Student: A tryptophan stands out among the many small and polar loop residues at this site on hydrophobin from Puccinia striiformis. I have a nanobody to set against it.

Target: MQSYNMFAISIVLLIQGKGAYSQSFGCSGNVKDHPFSGCVKHIYRQSKVDIMIAPWDNVVGAYDCSNTQHKKPTCCSNKSDMPATMDNIVWKRNCKEINGADIK

Starting nanobody: QVQLVESGGGLVQPGGSLRLSCAASGFAIRNFVMSWVRQAPGEGFEWVSSILQFGGTNDGDSAKGRFTTSRDDAKNTLYLQMSNLQPEDTGVYYCATKHRDEDGEVVVSWGQGTQVTVSS

Structure prediction before any mutation:
């Protein structure tokens, strides 16, 4: 039951809109071998994602996707992973969740 | 709910050191990007440094080589170790975090700040 806690809690809290949870992230120095910070939008019906370069928030000194159409943050291994459109499989291979876990 | 309380400020001479603390409650800081921001008298806010969820740091130009951000997850406390302080470092220092509130709105929460004064 508690095995969901690290990843599922973040998703559940965001979906339910309850409590405080982080809106800022960083990749370089934080997610091994995945230093490039991006924001992801799923492309309906094509099993693809579009990845944009994550905006920098000068107030808190971190990246933040909340003011974009690409709501899901991600950390990627290559500069060429963003901006780009790619298959979900390629995204999951090249990139990680911002906590360093594999993308499901 | 989210509460942040800064402390450890004071009066120091140029070249001196201070360690600021930020006690957080209502959330676990290990899950958040935590930031230090300062405001000099009569000026806008300047980002100083941030610590990421897994311990990596981002430092603004004012912090590089002089300030170190760290945290103690067990005490839920953020720290800023400042060294070689100069009069230009005078200001109110805040800890901050960007999060989504109960209504789903993205907000930045700050503490009340702690005054640092560098004067000979």
């Amino acid at each position: 039951m508690q095995s969901y806690n690290m990843f599922a809690i973040s998703i559940v809290l965001l979906i339910q809109g309850k409590g405080a949870y982080s809106q800022s992230f960083g990749c370089s120095g934080n997610v091994k071998d995945h230093p490039f910070s991006g924001c992801v939008k799923h492309i309906y019906r094509q099993s693809k994602v579009d990845i944009m370069i994550a905006p920098w928030d000068n107030v808190v000194g971190a990246y933040d996707c909340s003011n974009t159409q690409h709501k899901k943050p991600t950390c990627c291994s290559n500069k060429s992973d963003m901006p780009a459109t790619m298959d979900n499989i390629v995204w999951k291979r090249n990139c990680k969740e911002i906590n360093g876990a594999d993308i499901k | 709910q989210v509460q942040l309380v800064e402390s450890g400020g004071g009066l120091v001479q140029p070249g001196g050191s201070l360690r600021l603390s930020c006690a957080a409650s209502g959330f676990a800081i290990r899950n958040f990007v935590m930031s230090w921001v300062r405001q000099a008298p009569g000026e806008g806010f300047e980002w100083v440094s941030s610590i990421l969820q897994f311990g990596g740091t981002n430092d603004g130009d004012s912090a590089k080589g002089r300030f170190t951000t760290s945290r103690d997850d067990a005490k839920n406390t953020l720290y800023l170790q400042m060294s070689n302080l100069q009069p230009e470092d005078t200001g109110v220092y805040y800890c901050a975090t960007k999060h989504r509130d109960e209504d789903g709105e993205v907000v930045v929460s700050w503490g009340q700040g702690t005054q640092v004064t560098v004067s000979s």

Tutor: Every structure and effect here is predicted, and none is measured. Numbering runs sequentially along each chain, without an antibody scheme. That tryptophan is the target's Trp56, which lies against the nanobody's framework Trp47.

Student: Is a candidate with alanine in place of Ser35, threonine in place of Ser50, glycine in place of Asn58 and leucine in place of Val108 an improvement?

Tutor: No, it's predicted to be on par, so the start remains the current lead. Thr50 keeps the hydrogen bonds to the backbone of target Val60 and Gly61, while Ala35 and Gly58 lose theirs. Leu108 trades target Val60 for Val59. The combined changes seem tolerable.

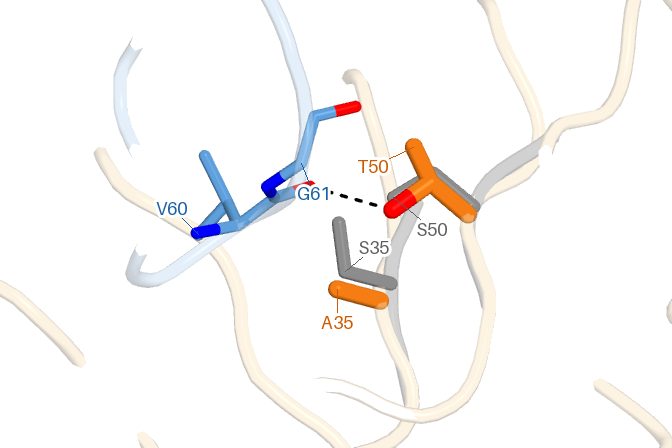
Threonine in place of Ser50 and alanine in place of Ser35 near Val60 and Gly61, with old side chains gray, new ones orange and target residues blue. Here and below, any dashes link polar atoms that lie close in one sampled model; some don't hold up in repeat predictions, and the text doesn't count them.

Student: Is asparagine in place of Phe54, in CDR2, harmful or helpful?

Tutor: Neither, the prediction suggests, and the lead stands. The ring rests on target Asn30 and Asn99. Asparagine loses Asn99 but hydrogen-bonds with Asn30, perhaps an even trade.

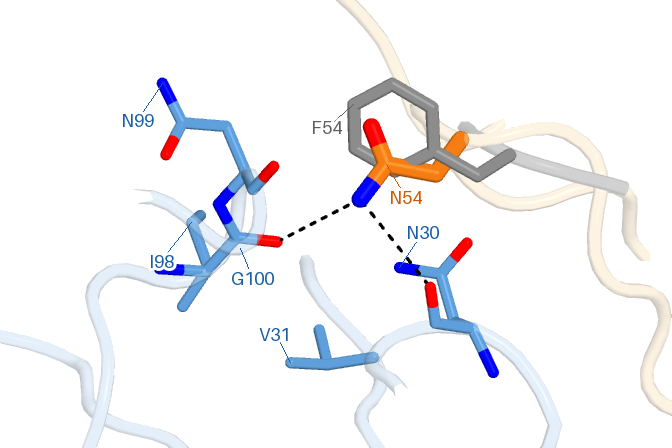
Asparagine in place of Phe54, near target Asn30 and Asn99.

Student: Which way does binding go with serine in place of Val33 and histidine in place of Ser50?

Tutor: Sharply downward in the prediction, with no reliable pose. In the lead, Val33 lies against target Ser24, Phe25 and Ala62, and Ser50 bonds to the target backbone. Lost packing or crowding by histidine could be responsible.

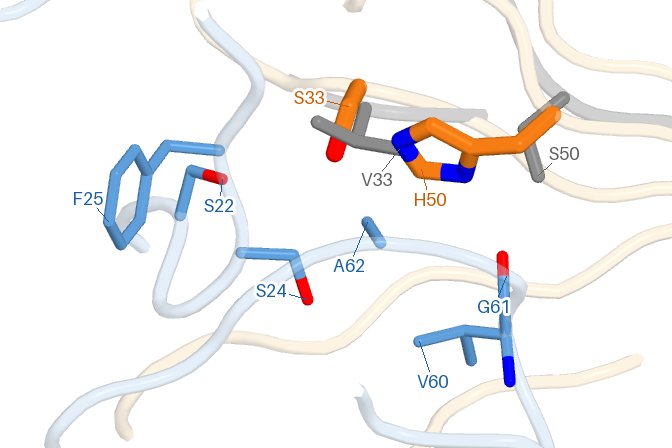
Histidine in place of Ser50 and serine in place of Val33, laid onto the earlier pose near target Phe25, Val60 and Gly61.

Student: Where would asparagine in place of Phe32 and tyrosine in place of Phe54 move binding?

Tutor: Upward, as modelled, and this becomes the current lead. In CDR1, Asn32 keeps the contacts with target Ala20, Tyr21 and Ser22 and adds hydrogen bonds to the last two. Tyr54 adds bonds to target Asn30 and Asn99. Polar groups plausibly suit these loops, but the pose shifts and neither mutation can claim the gain alone.

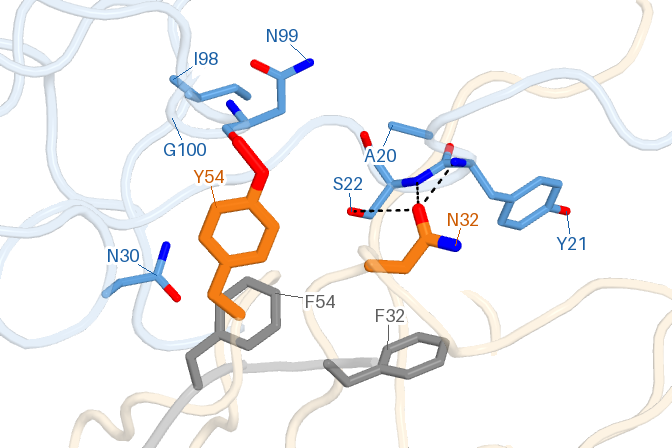
Tyrosine in place of Phe54 and asparagine in place of Phe32, near target Tyr21, Ser22, Asn30 and Asn99.

Student: Does leucine in place of Tyr54 weaken binding?

Tutor: No, it's predicted to strengthen it, so leucine is carried forward. The bond to the backbone of target Asn99 goes, but in a shifted pose leucine reaches target Val31 as well as Asn30 and Asn99. That hydrophobic contact may outweigh the lost bond.

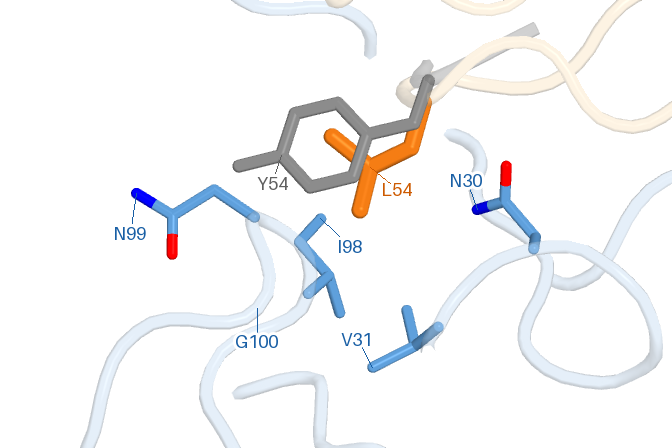
Leucine in place of Tyr54, near target Asn30, Val31 and Asn99.

Student: Does a candidate with histidine in place of Leu52, tyrosine in place of Asn58, histidine in place of Lys98 and lysine in place of Arg100 retain, exceed or fall short of the lead's binding?

Tutor: It's predicted to fall far short, and no dependable pose emerges. In the lead, CDR3's Lys98 forms salt bridges with target Asp57 and Asp64, which a shorter, mostly neutral histidine would struggle to keep. The other mutations also alter contact residues, so the cause is uncertain.

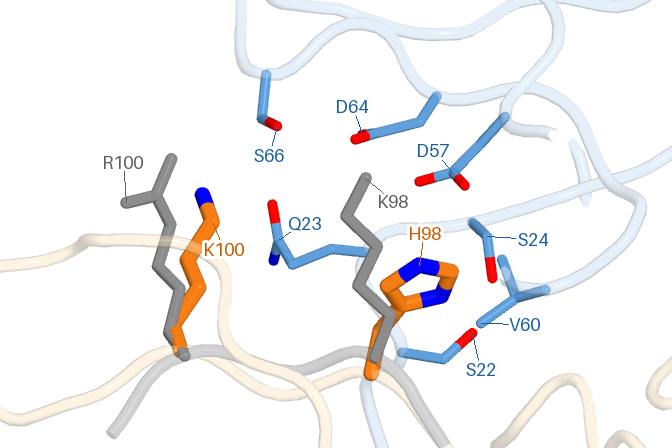
Histidine in place of Lys98 and lysine in place of Arg100, laid onto the earlier pose near target Gln23, Asp57 and Asp64.

Student: Is asparagine in place of Val33 an improvement?

Tutor: No, it's a large predicted step backward. Asparagine gains a hydrogen bond to target Ser24 but gives up valine's packing on Ser24 and Phe25. The pose shifts, and the nanobody's Trp47 loses its bond to target Val60. A hydrogen bond alone seems unable to replace packing here.

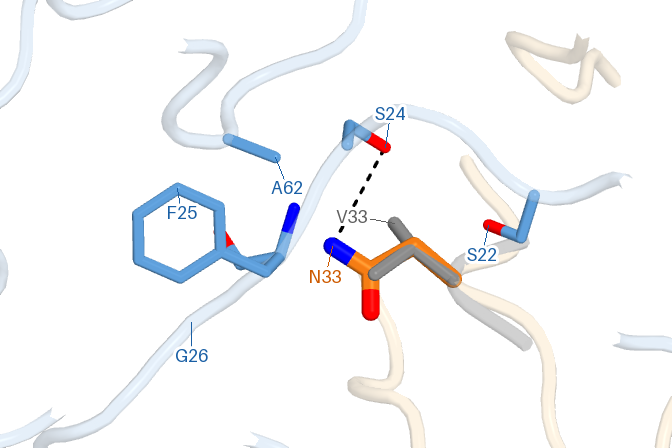
Asparagine in place of Val33, near target Ser24 and Phe25.

Student: Are aspartate in place of Glu102 and leucine in place of Asp103 harmful or helpful?

Tutor: Neither, by the prediction, so the lead is unchanged. The pose moves, drawing other nanobody residues toward target Tyr21, but these CDR3 positions make no lasting contact before or after.

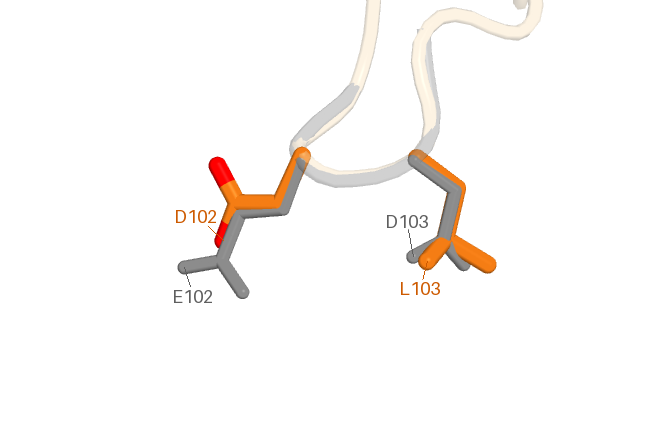
Aspartate in place of Glu102 and leucine in place of Asp103, with the old binder laid onto the new pose and no target residue close enough to draw.

Student: Which way does binding go with phenylalanine in place of Leu52 and proline in place of Val106?

Tutor: Downward: predicted binding deteriorates. Phe52 adds target Phe25 and Ala62 to leucine's contacts with Gly26 and Asn30. Pro106, however, loses valine's hold on target Gln23, and the pose shifts. Proline may strain CDR3, but the two effects can't be separated.

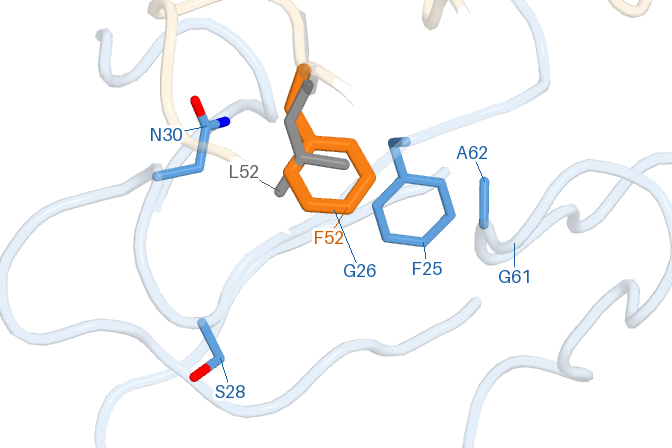
Phenylalanine in place of Leu52, with the old binder laid onto the new pose, near target Phe25, Gly26, Asn30 and Ala62.

Student: Where would leucine in place of Phe27, histidine in place of Val33, tyrosine in place of Leu52 and isoleucine in place of Val108 move binding?

Tutor: Upward in the prediction, and all four enter the current lead. His33 both packs and hydrogen-bonds, bridging target Ser24 and Val60. Tyr52 covers target Phe25, Gly26, Asn30 and Ala62 and bonds to the Gly61 backbone. Leu27 moves from target Gly19 to Ala20, and Ile108 adds target Val59 to Val60. Rings with polar groups may suit this mix of greasy side chains and exposed backbone, though the pose shifts and the credit is shared.

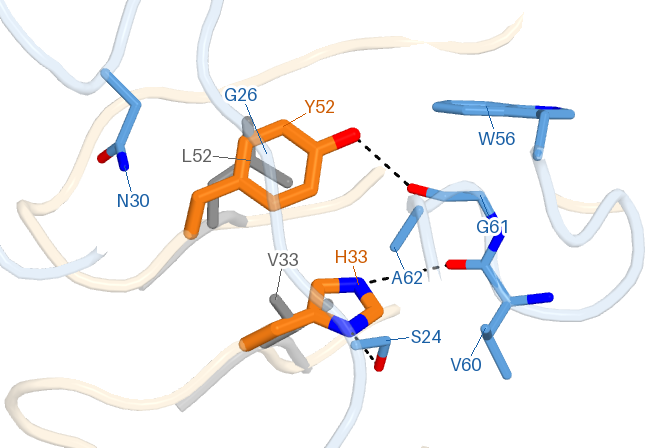
Histidine in place of Val33 and tyrosine in place of Leu52, near target Ser24, Val60, Gly61 and Ala62.

Student: Does leucine in place of Ser50 weaken binding?

Tutor: Yes, severely, as computed, and no trustworthy pose remains. Leucine's side chain can't hydrogen-bond to the backbone of target Val60 and Gly61. Threonine was tolerated earlier, while the histidine candidate also lost its pose, so this spot probably needs a small hydroxyl side chain.

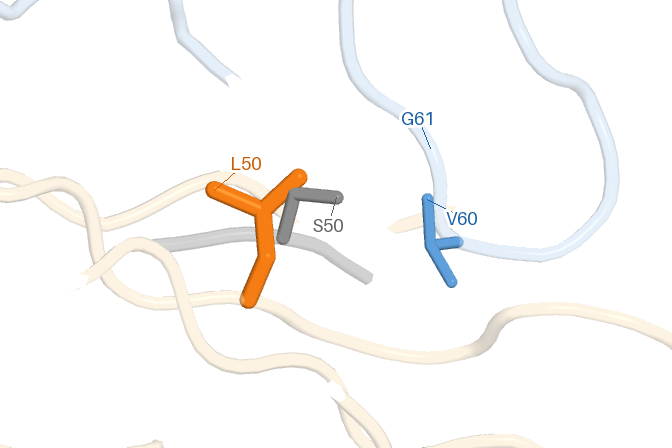
Leucine in place of Ser50, near target Val60 and Gly61.

Student: Does aspartate in place of Tyr52 retain, exceed or fall short of the lead's binding?

Tutor: It falls far short in the prediction. Aspartate finds hydrogen bonds to target Ser28 and Gly29 but abandons Phe25, Asn30, Gly61 and Ala62. The nanobody's His33 also lets go of target Val60. A short, charged group seems a poor substitute for the ring's broad coverage.

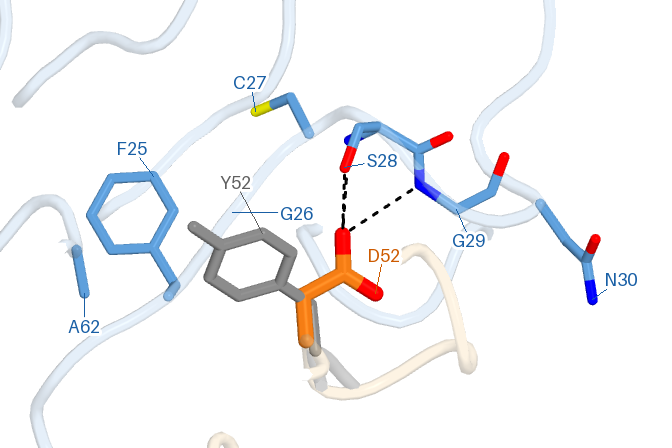
Aspartate in place of Tyr52, near target Phe25, Ser28, Gly29 and Ala62.

Student: Is a candidate with histidine in place of Leu54 and isoleucine in place of Thr57 an improvement?

Tutor: No, it's a predicted step backward. Like tyrosine before it, His54 bonds to the backbone of target Asn99 but misses Val31. Position 57 only grazes target Gly29 either way, which makes position 54 the likelier cause.

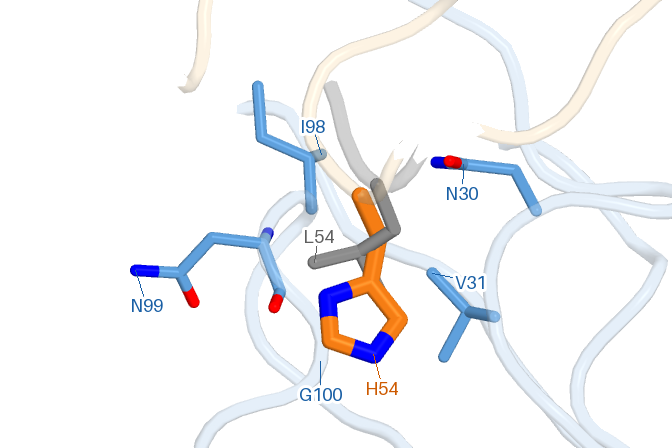
Histidine in place of Leu54, near target Asn30, Val31 and Asn99.

Student: Are phenylalanine in place of His33, histidine in place of Tyr52, serine in place of Gly56 and arginine in place of His99 harmful or helpful?

Tutor: Very harmful, the prediction suggests. Phe33 still packs but loses the hydrogen bonds to target Ser24 and Val60. His52 no longer reaches target Phe25, Gly61 or Ala62. Ser56 stays with target Asn30, and position 99 remains marginal. I suspect the ring swaps, though neither is isolated.

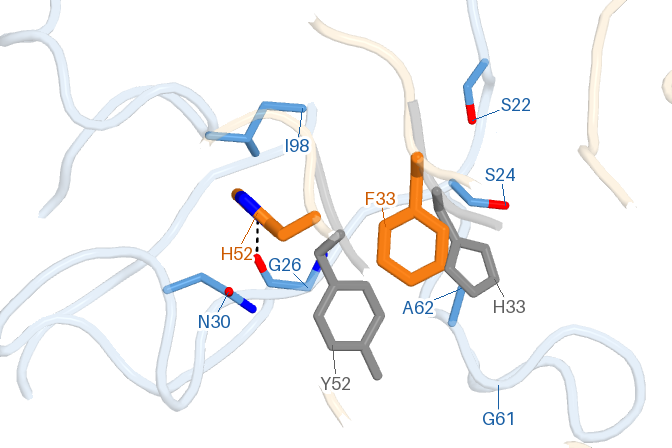
Phenylalanine in place of His33 and histidine in place of Tyr52, near target Ser24, Gly61 and Ala62.

Student: Which way does binding go with leucine in place of His33, arginine in place of Ser35, glutamine in place of Lys98 and leucine in place of Arg100?

Tutor: Steeply downward, as modelled, with a shifted pose. Leu33 touches only target Ser24, Arg35 loses the bond to target Val60, and Leu100 leaves target Gln23. Neutral Gln98 gives up the salt bridges to target Asp57 and Asp64. Any of these losses could contribute.

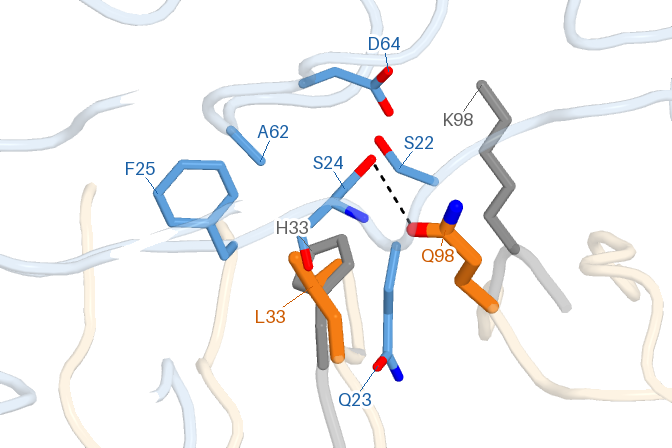
Glutamine in place of Lys98 and leucine in place of His33, with the old binder laid onto the new pose, near target Gln23, Ser24 and Asp64.

Student: Where would phenylalanine in place of Leu27 move binding?

Tutor: It's predicted to stay put, so leucine remains. Packing moves from target Ala20 to Tyr21, and new hydrogen bonds to Tyr21 may offset a lost backbone bond to Ala20.

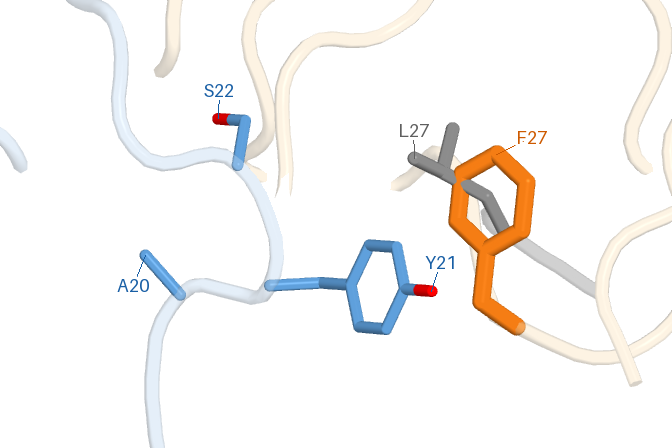
Phenylalanine in place of Leu27, near target Ala20 and Tyr21.

Student: Which design is best overall?

Tutor: The current lead, with Leu27, Asn32, His33, Tyr52, Leu54 and Ile108. Its predicted binding is far better than the start's, and its interface is modelled with confidence.

Final nanobody: QVQLVESGGGLVQPGGSLRLSCAASGLAIRNNHMSWVRQAPGEGFEWVSSIYQLGGTNDGDSAKGRFTTSRDDAKNTLYLQMSNLQPEDTGVYYCATKHRDEDGEVVISWGQGTQVTVSS

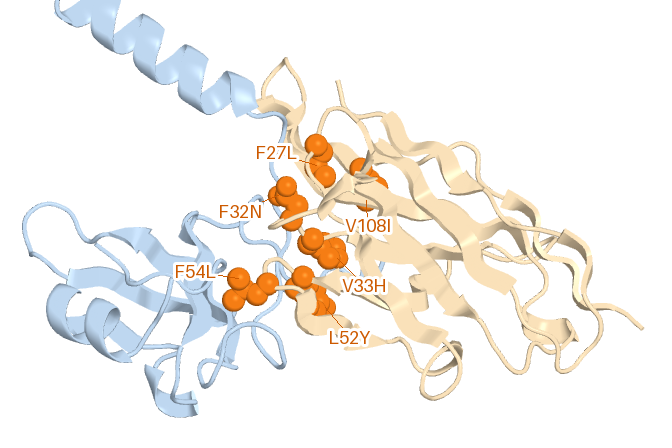
The whole final complex, with the target pale blue, the binder pale orange and side chains that differ from the start as orange spheres.

Student: So what does this target want from a binder?

Tutor: The predictions favor side chains that combine packing with hydrogen bonds to its loops: histidine at nanobody position 33 between target Ser24 and Val60, tyrosine at 52 over target Phe25 and Ala62, and asparagine at 32 beside target Ser22, although each arrived with other mutations. They favor a small hydroxyl side chain at 50 and leucine at 54, reaching target Val31. Lysine at 98, facing the target's two aspartates, looks worth keeping, while 27 accepts leucine or phenylalanine and 102 and 103 tolerate change. They argue against bulk at 50, asparagine at 33 and aspartate at 52.